The starting design is a 122-residue nanobody that sits against a mostly helical surface of its target, an aminoglycoside phosphotransferase from Streptomyces.

Target sequence: MTDITIPEPVRDLLAAVLEAFDLPHPATIGGSEVHDRLLVTRVSHARIALRSLLDDNGTGMGPAWDAAYLRERLAEHPVTGYVTSDQAHAALDAGKTWAEAVTLPAGGGE

Starting nanobody: AVQLQASGGGFVQPGGSLRLSCAASGFTFSDYDMGWFRQAPGKEREFVSAIFSKTGNTYYADSVKGRFTISRDNSKNTVYLQMNSLRAEDTATYYCAAEKPDPEIDEPITYWGQGTQVTVSS

Backbone model:
């Protein structure tokens, strides 16, 4: 048996964990310090949710709760001040390099 | 001492309504996320609904969306579950739970209430 069927609540939790880690390049969100602080916070909450699922011997709240918990924590710590995928693609279409396309403009763009 | 006291269960006909209450004491209620769970005989406990303390955002299992509404009243230290359009498959013992996540602790602090029985006779 090589097929894996992921129960929907577990799939929802795994999707939230991926979202927690899927941060833009540090240059697009105000540099390494901002990126690292956001990542550490999100990782800490993802760890709680995953530990809750993996350590559940019938006493925990289960994966549907863990997914909702993590989504709430991500909403409290949103990614802001970054170059969007659309902005990056527009810059590439205009002939900029990848490095230019994912870097915030000096001076905040005005 | 921590207490979560669920009440409001009973017998109801299909299509009927019930309102469950869960009164809390022994902790700072406004710091805790609240949830409702249910367990039918021979089945695993399942998530029903959650309401989060900081945002007030609510979450529902797909099986109850549009029929059940969770709410909280921090002045009364109480969480509610309004259950409308009840069906036979909603028959279960309903439990409330409280959880305060803390990134500095590997396991969050979780409290469970005693259940209240909901029976939807068909």
């Amino acid at each position: 048996m090589t097929d894996i069927t992921i129960p929907e609540p577990v799939r929802d939790l795994l999707a939230a964990v991926l979202e927690a880690f899927d941060l833009p390049h540090p240059a697009t969100i105000g540099g390494s310090e901002v990126h690292d602080r956001l990542l550490v916070t999100r990782v800490s909450h993802a760890r709680i949710a995953l530990r809750s699922l993996l350590d559940d011997n019938g006493t925990g709240m289960g994966p549907a709760w863990d997914a909702a918990y993590l989504r709430e924590r991500l909403a409290e710590h949103p990614v802001t001040g970054y170059v969007t995928s659309d902005q990056a693609h527009a810059a590439l279409d205009a002939g900029k390099t990848w490095a230019e396309a994912v870097t915030l403009p000096a001076g905040g763009g005005e | 001492a921590v207490q979560l006291q669920a009440s409001g269960g009973g017998f109801v006909q299909p299509g009927g309504s019930l309102r469950l209450s869960c009164a809390a004491s022994g902790f700072t209620f406004s710091d805790y996320d609240m949830g409702w769970f249910r367990q039918a005989p021979g089945k695993e406990r399942e998530f029903v609904s959650a309401i989060f303390s900081k945002t007030g955002n609510t979450y529902y299992a797909d099986s109850v969306k549009g029929r059940f509404t969770i709410s909280r009243d921090n002045s009364k230290n109480t969480v509610y579950l309004q259950m409308n359009s009840l069906r036979a498959e909603d028959t279960a013992t309903y439990y409330c739970a409280a959880e305060k996540p803390d990134p500095e602790i590997d396991e969050p602090i979780t409290y469970w209430g005693q259940g209240t029985q909901v029976t939807v006779s068909s």

Residues are numbered sequentially along each chain, not by an antibody scheme. All structures and outcomes here are computed predictions, and none has been confirmed by experiment.

The nanobody uses its framework as well as its three CDR loops. Framework residues F37, F47 and W112 cover a hydrophobic patch formed by target M61, A64 and W65. In CDR1, D33 forms a salt bridge with target R73. In CDR2, F52 lies against target A68, Y69 and E72, while binder T55, N57 and Y59 hydrogen-bond to that same glutamate. CDR3 stretches from target M61 and W65 to H45 and I48, and its D106 pairs with target R47.

Each variant is made from and compared with the baseline, the best design so far.

## Variant 1: A98->Y + D102->L

Predicted affinity falls with these two CDR3 swaps. Binder position 98 only grazes target M61 as either alanine or tyrosine, and L102 loses the aspartate's marginal contact with target I48. The clearer losses are nearby: binder P101 leaves target Y69, and binder D106 loses its salt bridge to target R47. The loop may be rearranging, though either swap could be responsible.

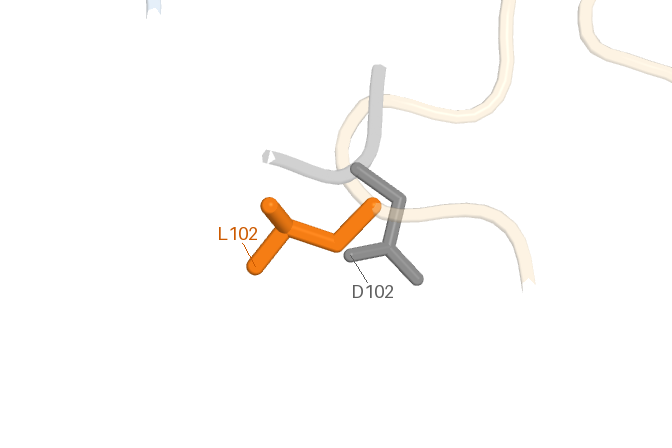
D102->L, with the old side chain gray and the new one orange; target residues, blue in close-ups, are too distant to appear here. These views use one predicted model apiece and draw its polar contacts as dashes; the text counts only contacts that most of the models share.

## Variant 2: A50->Y + D106->W

The modelled interface deteriorates. In the baseline, binder A50 rests against target W65 and binder D106 pairs with target R47. The variant cannot be placed reliably, so its contacts are unknown. Tyrosine may crowd a space suited to a methyl group, and tryptophan cannot supply the charge for a salt bridge.

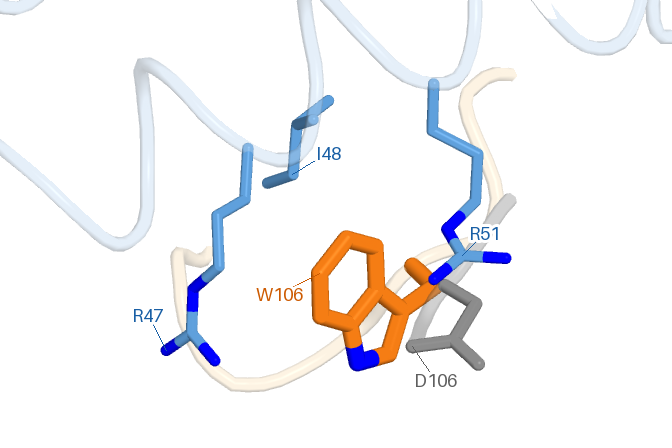
D106->W with target R47, I48 and R51.

## Variant 3: Y59->R + T110->W

Predicted affinity is about unchanged, and the baseline stays. Binder R59 still touches target A68 but loses the tyrosine's packing and hydrogen bond with E72. Binder position 110 trades target M61 for D55, T59 and G60, hydrogen-bonding to the threonine. Binder D106 also gains a hydrogen bond to target S44, and binder E107 a salt bridge to target R51. Gains and losses may cancel.

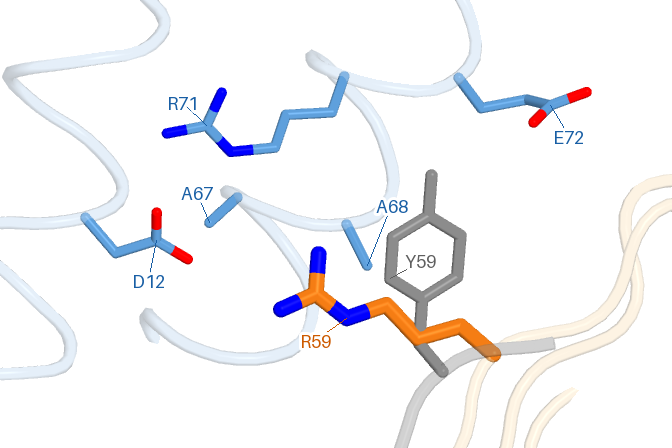
Y59->R with target D12, A67, A68, R71 and E72.

## Variant 4: Y59->L

This single swap lowers predicted affinity. The binder's tyrosine packs against target A68 and E72 and donates a hydrogen bond to the glutamate. No dependable structure emerges with leucine, but it has neither the flat ring nor the hydroxyl, suggesting that hydrophobicity alone is insufficient at this partly polar site.

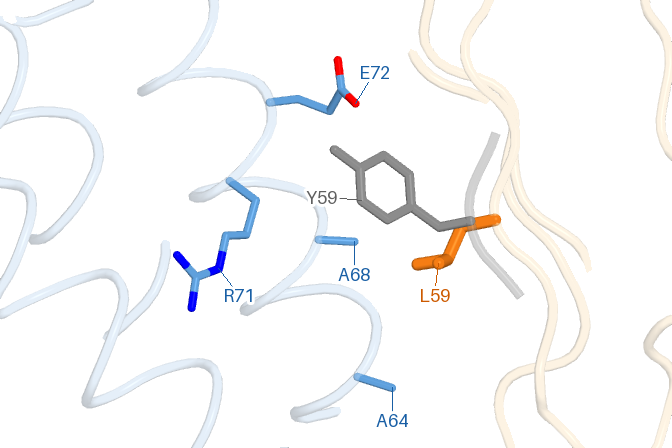
Y59->L with target A64, A68, R71 and E72.

## Variant 5: F52->R + P103->F

Predicted affinity falls sharply. Binder F52 normally spans target A68, Y69 and E72, and binder P103 touches target H45; the variant's position is uncertain. Arginine replaces an aromatic face with a flexible, charged chain, while removing proline frees the CDR3 backbone. Either could be costly.

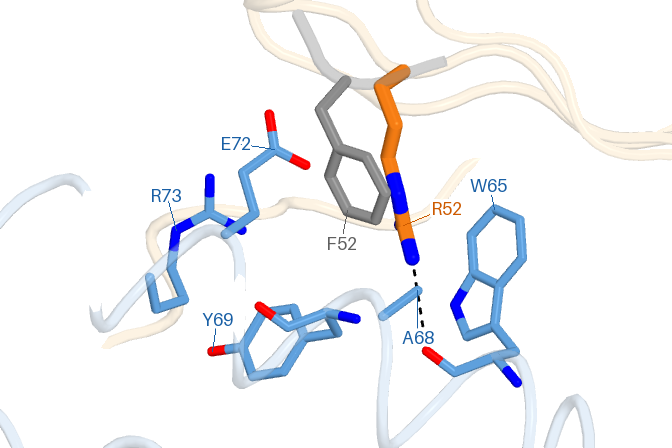
F52->R with target W65, A68, Y69, E72 and R73.

## Variant 6: F52->N + P103->N

Asparagine at both positions causes a large decrease in predicted affinity, with no trustworthy placement. A small polar amide is probably a poor substitute for rings that rest on target Y69 and H45. Because the same two binder positions change together again, their contributions remain entangled.

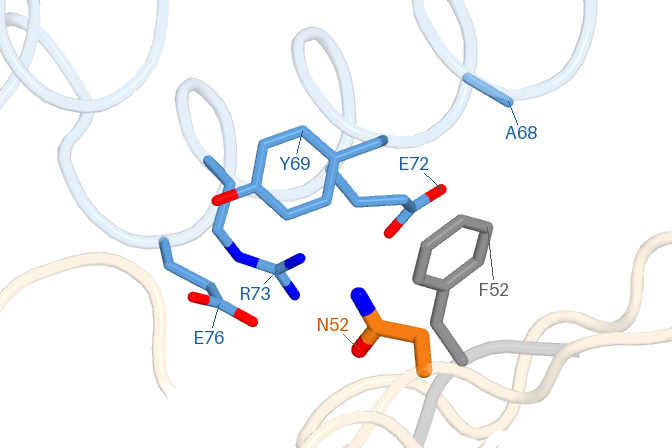
F52->N with target A68, Y69, E72, R73 and E76.

## Variant 7: K54->I

The modelled interface is neither better nor worse, and the swap is not kept. In CDR2, the lysine only brushes target E76, whereas isoleucine packs against it. A hydrophobic side chain beside a charged one may add contact without adding much stability.

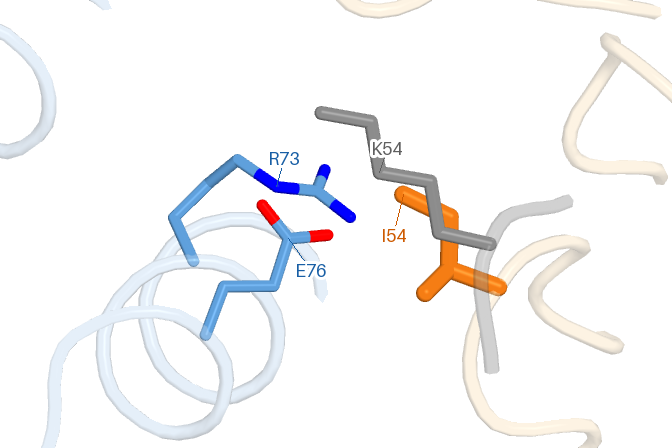
K54->I with target R73 and E76.

## Variant 8: P108->L

Predicted affinity holds steady, so the baseline keeps its proline. Leucine preserves this CDR3 position's contact with target I48 and also reaches Y69, while binder K54 settles against target E76. Leucine is chemically suited to its nonpolar neighbours, and the contacts do not explain why no benefit follows.

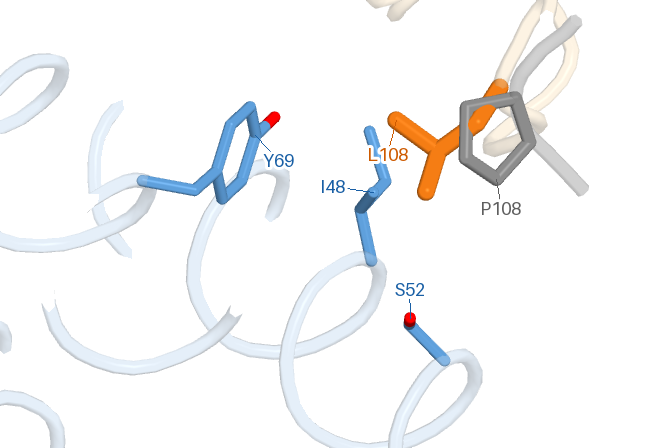
P108->L with target I48, S52 and Y69.

## Variant 9: M34->G

Removing this CDR1 side chain leaves predicted affinity much the same. Methionine and glycine both make only glancing contact with target W65, so the position seems to contribute little directly. The baseline retains M34.

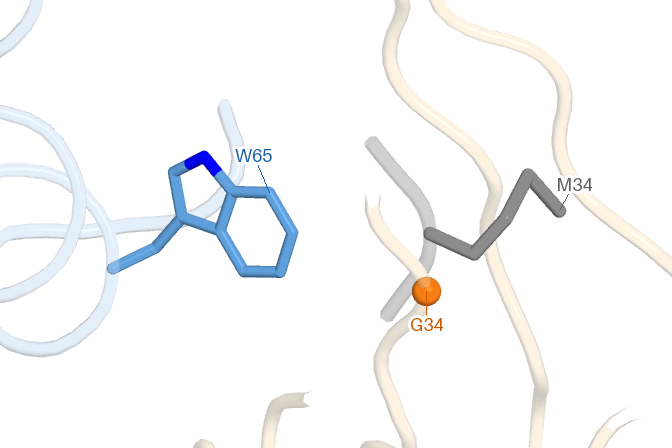
M34->G with target W65.

## Variant 10: F52->V + A98->L

The modelled interface deteriorates severely, and the complex has no reliable arrangement. Valine is hydrophobic but probably too short to cover target A68, Y69 and E72 as phenylalanine does. Leucine adds bulk where binder A98 scarcely meets target M61, and may share the blame.

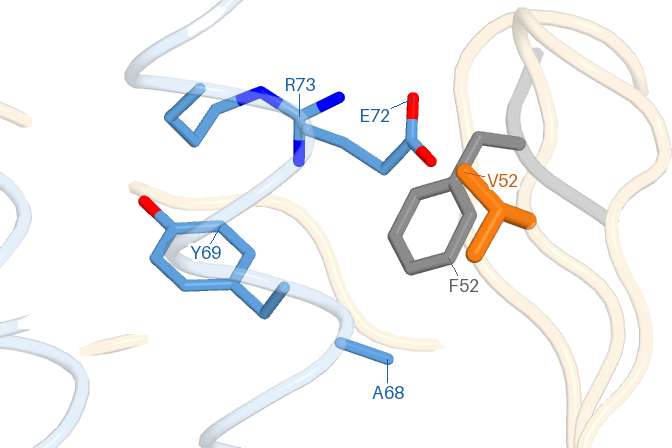
F52->V with target A68, Y69, E72 and R73.

## Variant 11: D33->N + Y59->S

Predicted affinity decreases. The new geometry is too uncertain to read, but the old contacts suggest two costs. Neutral asparagine cannot reproduce the salt bridge from binder D33 to target R73. Serine keeps a hydroxyl but lacks the ring that lets binder Y59 cover target A68 and reach E72.

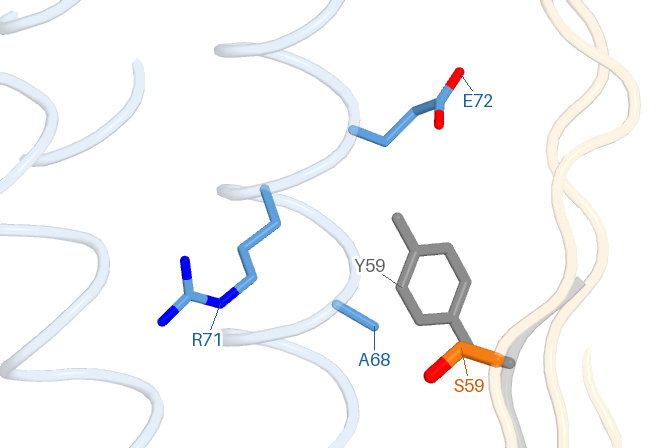
Y59->S with target A68, R71 and E72.

## Variant 12: A98->R

With arginine at the base of CDR3, predicted affinity drops, and the nanobody finds no well-defined placement. Binder A98 hardly contacts target M61, so lost packing is an unlikely cause. Tyrosine, leucine and now arginine alone all accompany declines, suggesting that the loop needs a small residue here.

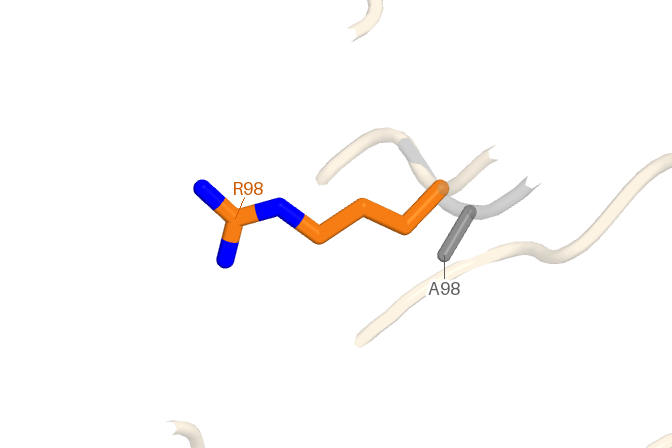
A98->R, with no target residue near enough to be drawn.

## Variant 13: E99->W

Predicted affinity rises, and this variant becomes the baseline. The binder's glutamate lies against target M61 and W65, hydrogen-bonding to the latter; tryptophan instead packs against target W65 and Y69. A broad ring plausibly suits these aromatic neighbours better than a carboxylate, which is costly to shield from water.

The surroundings adjust too. Binder F52, K54 and P101 gain contacts with target R73, E76 and H45, respectively, while binder D33 and A50 come away from target W65.

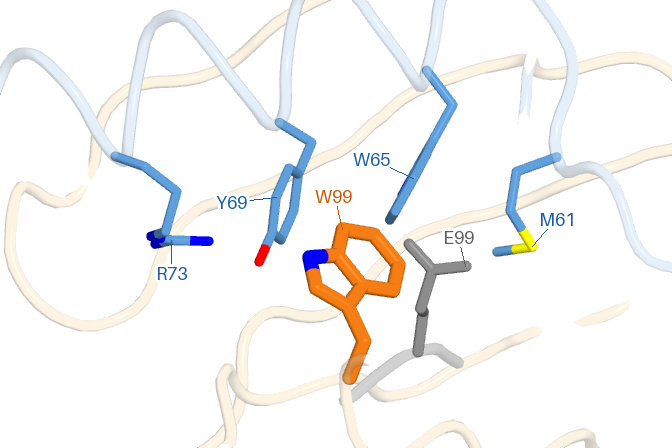
E99->W with target M61, W65, Y69 and R73.

## Variant 14: W99->F

The smaller aromatic lowers predicted affinity, so W99 stays. Phenylalanine still meets target W65 and Y69 and also touches M61, but the contacts just gained by binder F52, K54 and P101 disappear. Tryptophan's size may therefore matter for how the neighbouring loops sit as well as for its own packing.

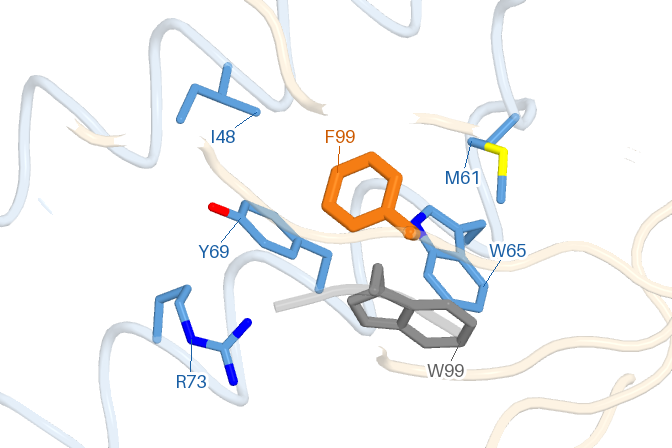
W99->F with target I48, M61, W65, Y69 and R73.

## Variant 15: F52->H + T110->Y

Predicted affinity decreases steeply, leaving no credible structure to inspect. In the baseline, binder F52 covers target A68, Y69, E72 and R73, and binder T110 touches target M61. Histidine keeps a ring, but a smaller, more polar one. Every replacement of F52 so far accompanies a large loss, which implicates it, although it never changes alone.

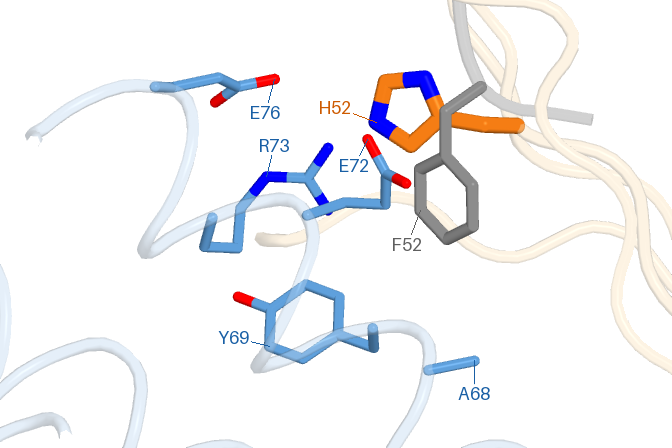
F52->H with target A68, Y69, E72, R73 and E76.

## Variant 16: N57->D + D106->Y

The modelled interface worsens, and the nanobody shifts. Binder D57 puts a negative charge beside target E72, where asparagine offers a hydrogen bond. Binder Y106 rests against target S44 and R47 but gives up the baseline's salt bridges to target R47 and R51. Both swaps look electrostatically unfavorable.

In the shifted complex, binder D33 and A50 regain target W65 and binder W99 reaches target M61, while binder F52, P101 and P108 lose target R73, H45 and I48, respectively.

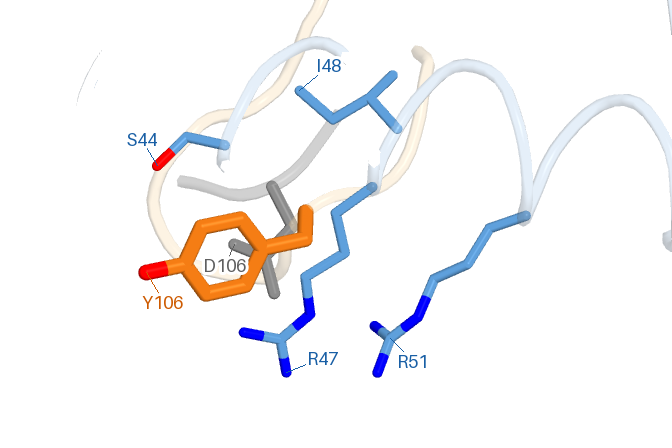
D106->Y with target S44, R47, I48 and R51.

## Variant 17: E107->D + P108->L

Predicted affinity increases, and both swaps enter the baseline. Binder L108 extends the proline's contact with target I48 to W65 and Y69, the same rings that binder W99 touches. Binder position 107 stays peripheral, skimming target I48 and now R51. Binder D106 gains a hydrogen bond to target S44 and exchanges its salt bridge with target R51 for a backbone hydrogen bond, while binder F52 loses target A68.

P108->L alone is neutral in the starting design, so any benefit from leucine may depend on W99, D107 or both. D107 could also help in its own right.

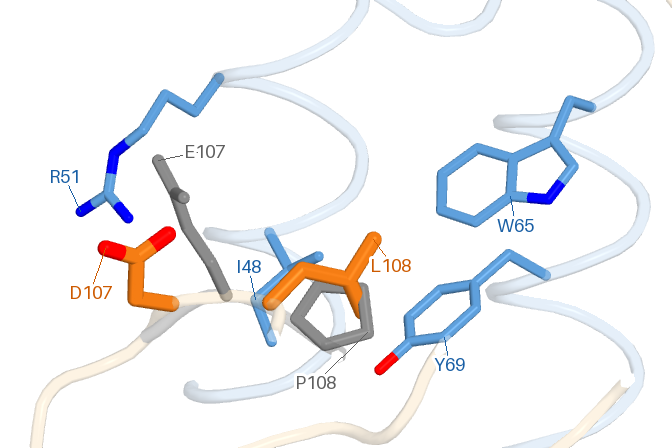
E107->D + P108->L with target I48, R51, W65 and Y69.

## Variant 18: T55->H + P101->Y

The modelled interface improves, and the pair is carried forward. Binder H55 gives up the threonine's packing and hydrogen bond with target E72 to lie against E76. Binder Y101 keeps the proline's contact with target H45 and trades R73 for I48. The backbone hydrogen bond from binder D106 moves from target R51 to R47. Tyrosine may cover the surface around target I48 more fully, but neither swap is tested separately.

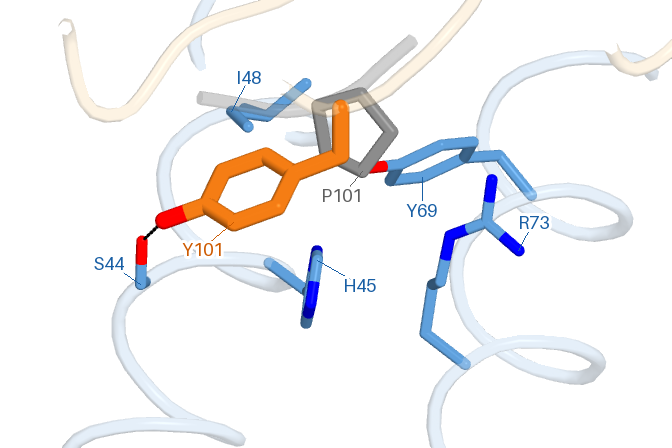
P101->Y with target S44, H45, I48, Y69 and R73.

## Variant 19: D33->W + W99->H

Predicted affinity falls by a wide margin, and the baseline stands. Binder W33 touches target W65, Y69, E72 and R73 but forfeits the salt bridge to that arginine. Binder H99 meets target M61 and W65 but no longer Y69, and binder F52 and K54 lose target R73 and E76. Broad new packing apparently cannot offset the combined loss of a charge pair and a well-placed tryptophan.

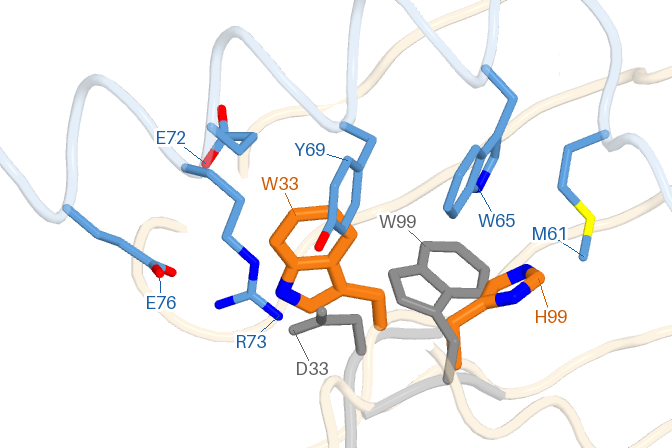
D33->W + W99->H with target M61, W65, Y69, E72, R73 and E76.

## The final design

Variant 18 is the best overall. It carries T55->H + E99->W + P101->Y + E107->D + P108->L, its interface is modelled with confidence, and its predicted affinity is far above that of the starting design.

Final sequence: AVQLQASGGGFVQPGGSLRLSCAASGFTFSDYDMGWFRQAPGKEREFVSAIFSKHGNTYYADSVKGRFTISRDNSKNTVYLQMNSLRAEDTATYYCAAWKYDPEIDDLITYWGQGTQVTVSS

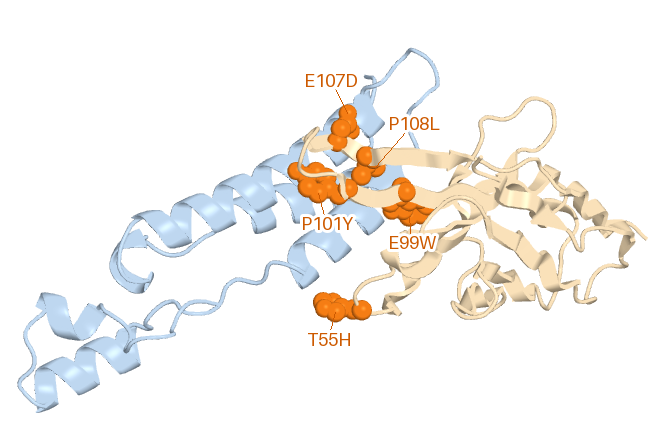
The whole final complex, with the target pale blue, the binder pale orange and side chains that differ from the start as orange spheres.

## What this target wants from a binder

The predictions favor aromatic and aliphatic cover over target I48, M61, W65 and Y69. The clearest evidence is for tryptophan at binder position 99, which outperforms both glutamate and phenylalanine. Binder F52 appears central too, while L108 with D107, and Y101 with H55, are supported as pairs. Framework F37, F47 and W112 maintain the cover around target M61 and W65, though no variant tests them.

Around this core, the predictions favor complementary polar groups: binder D33 facing target R73, binder D106 facing target R47, and the neutral hydrogen-bond donors N57 and Y59 facing target E72.

They argue against leucine at binder position 59 and bulk at 98, particularly arginine. Less certainly, because the evidence comes from paired swaps, they disfavor replacing binder F52, removing either salt-bridging aspartate, or placing a negative charge beside target E72. Extra contact alone does not reliably raise predicted affinity; the favored side chains match the size and chemistry of the surface they face.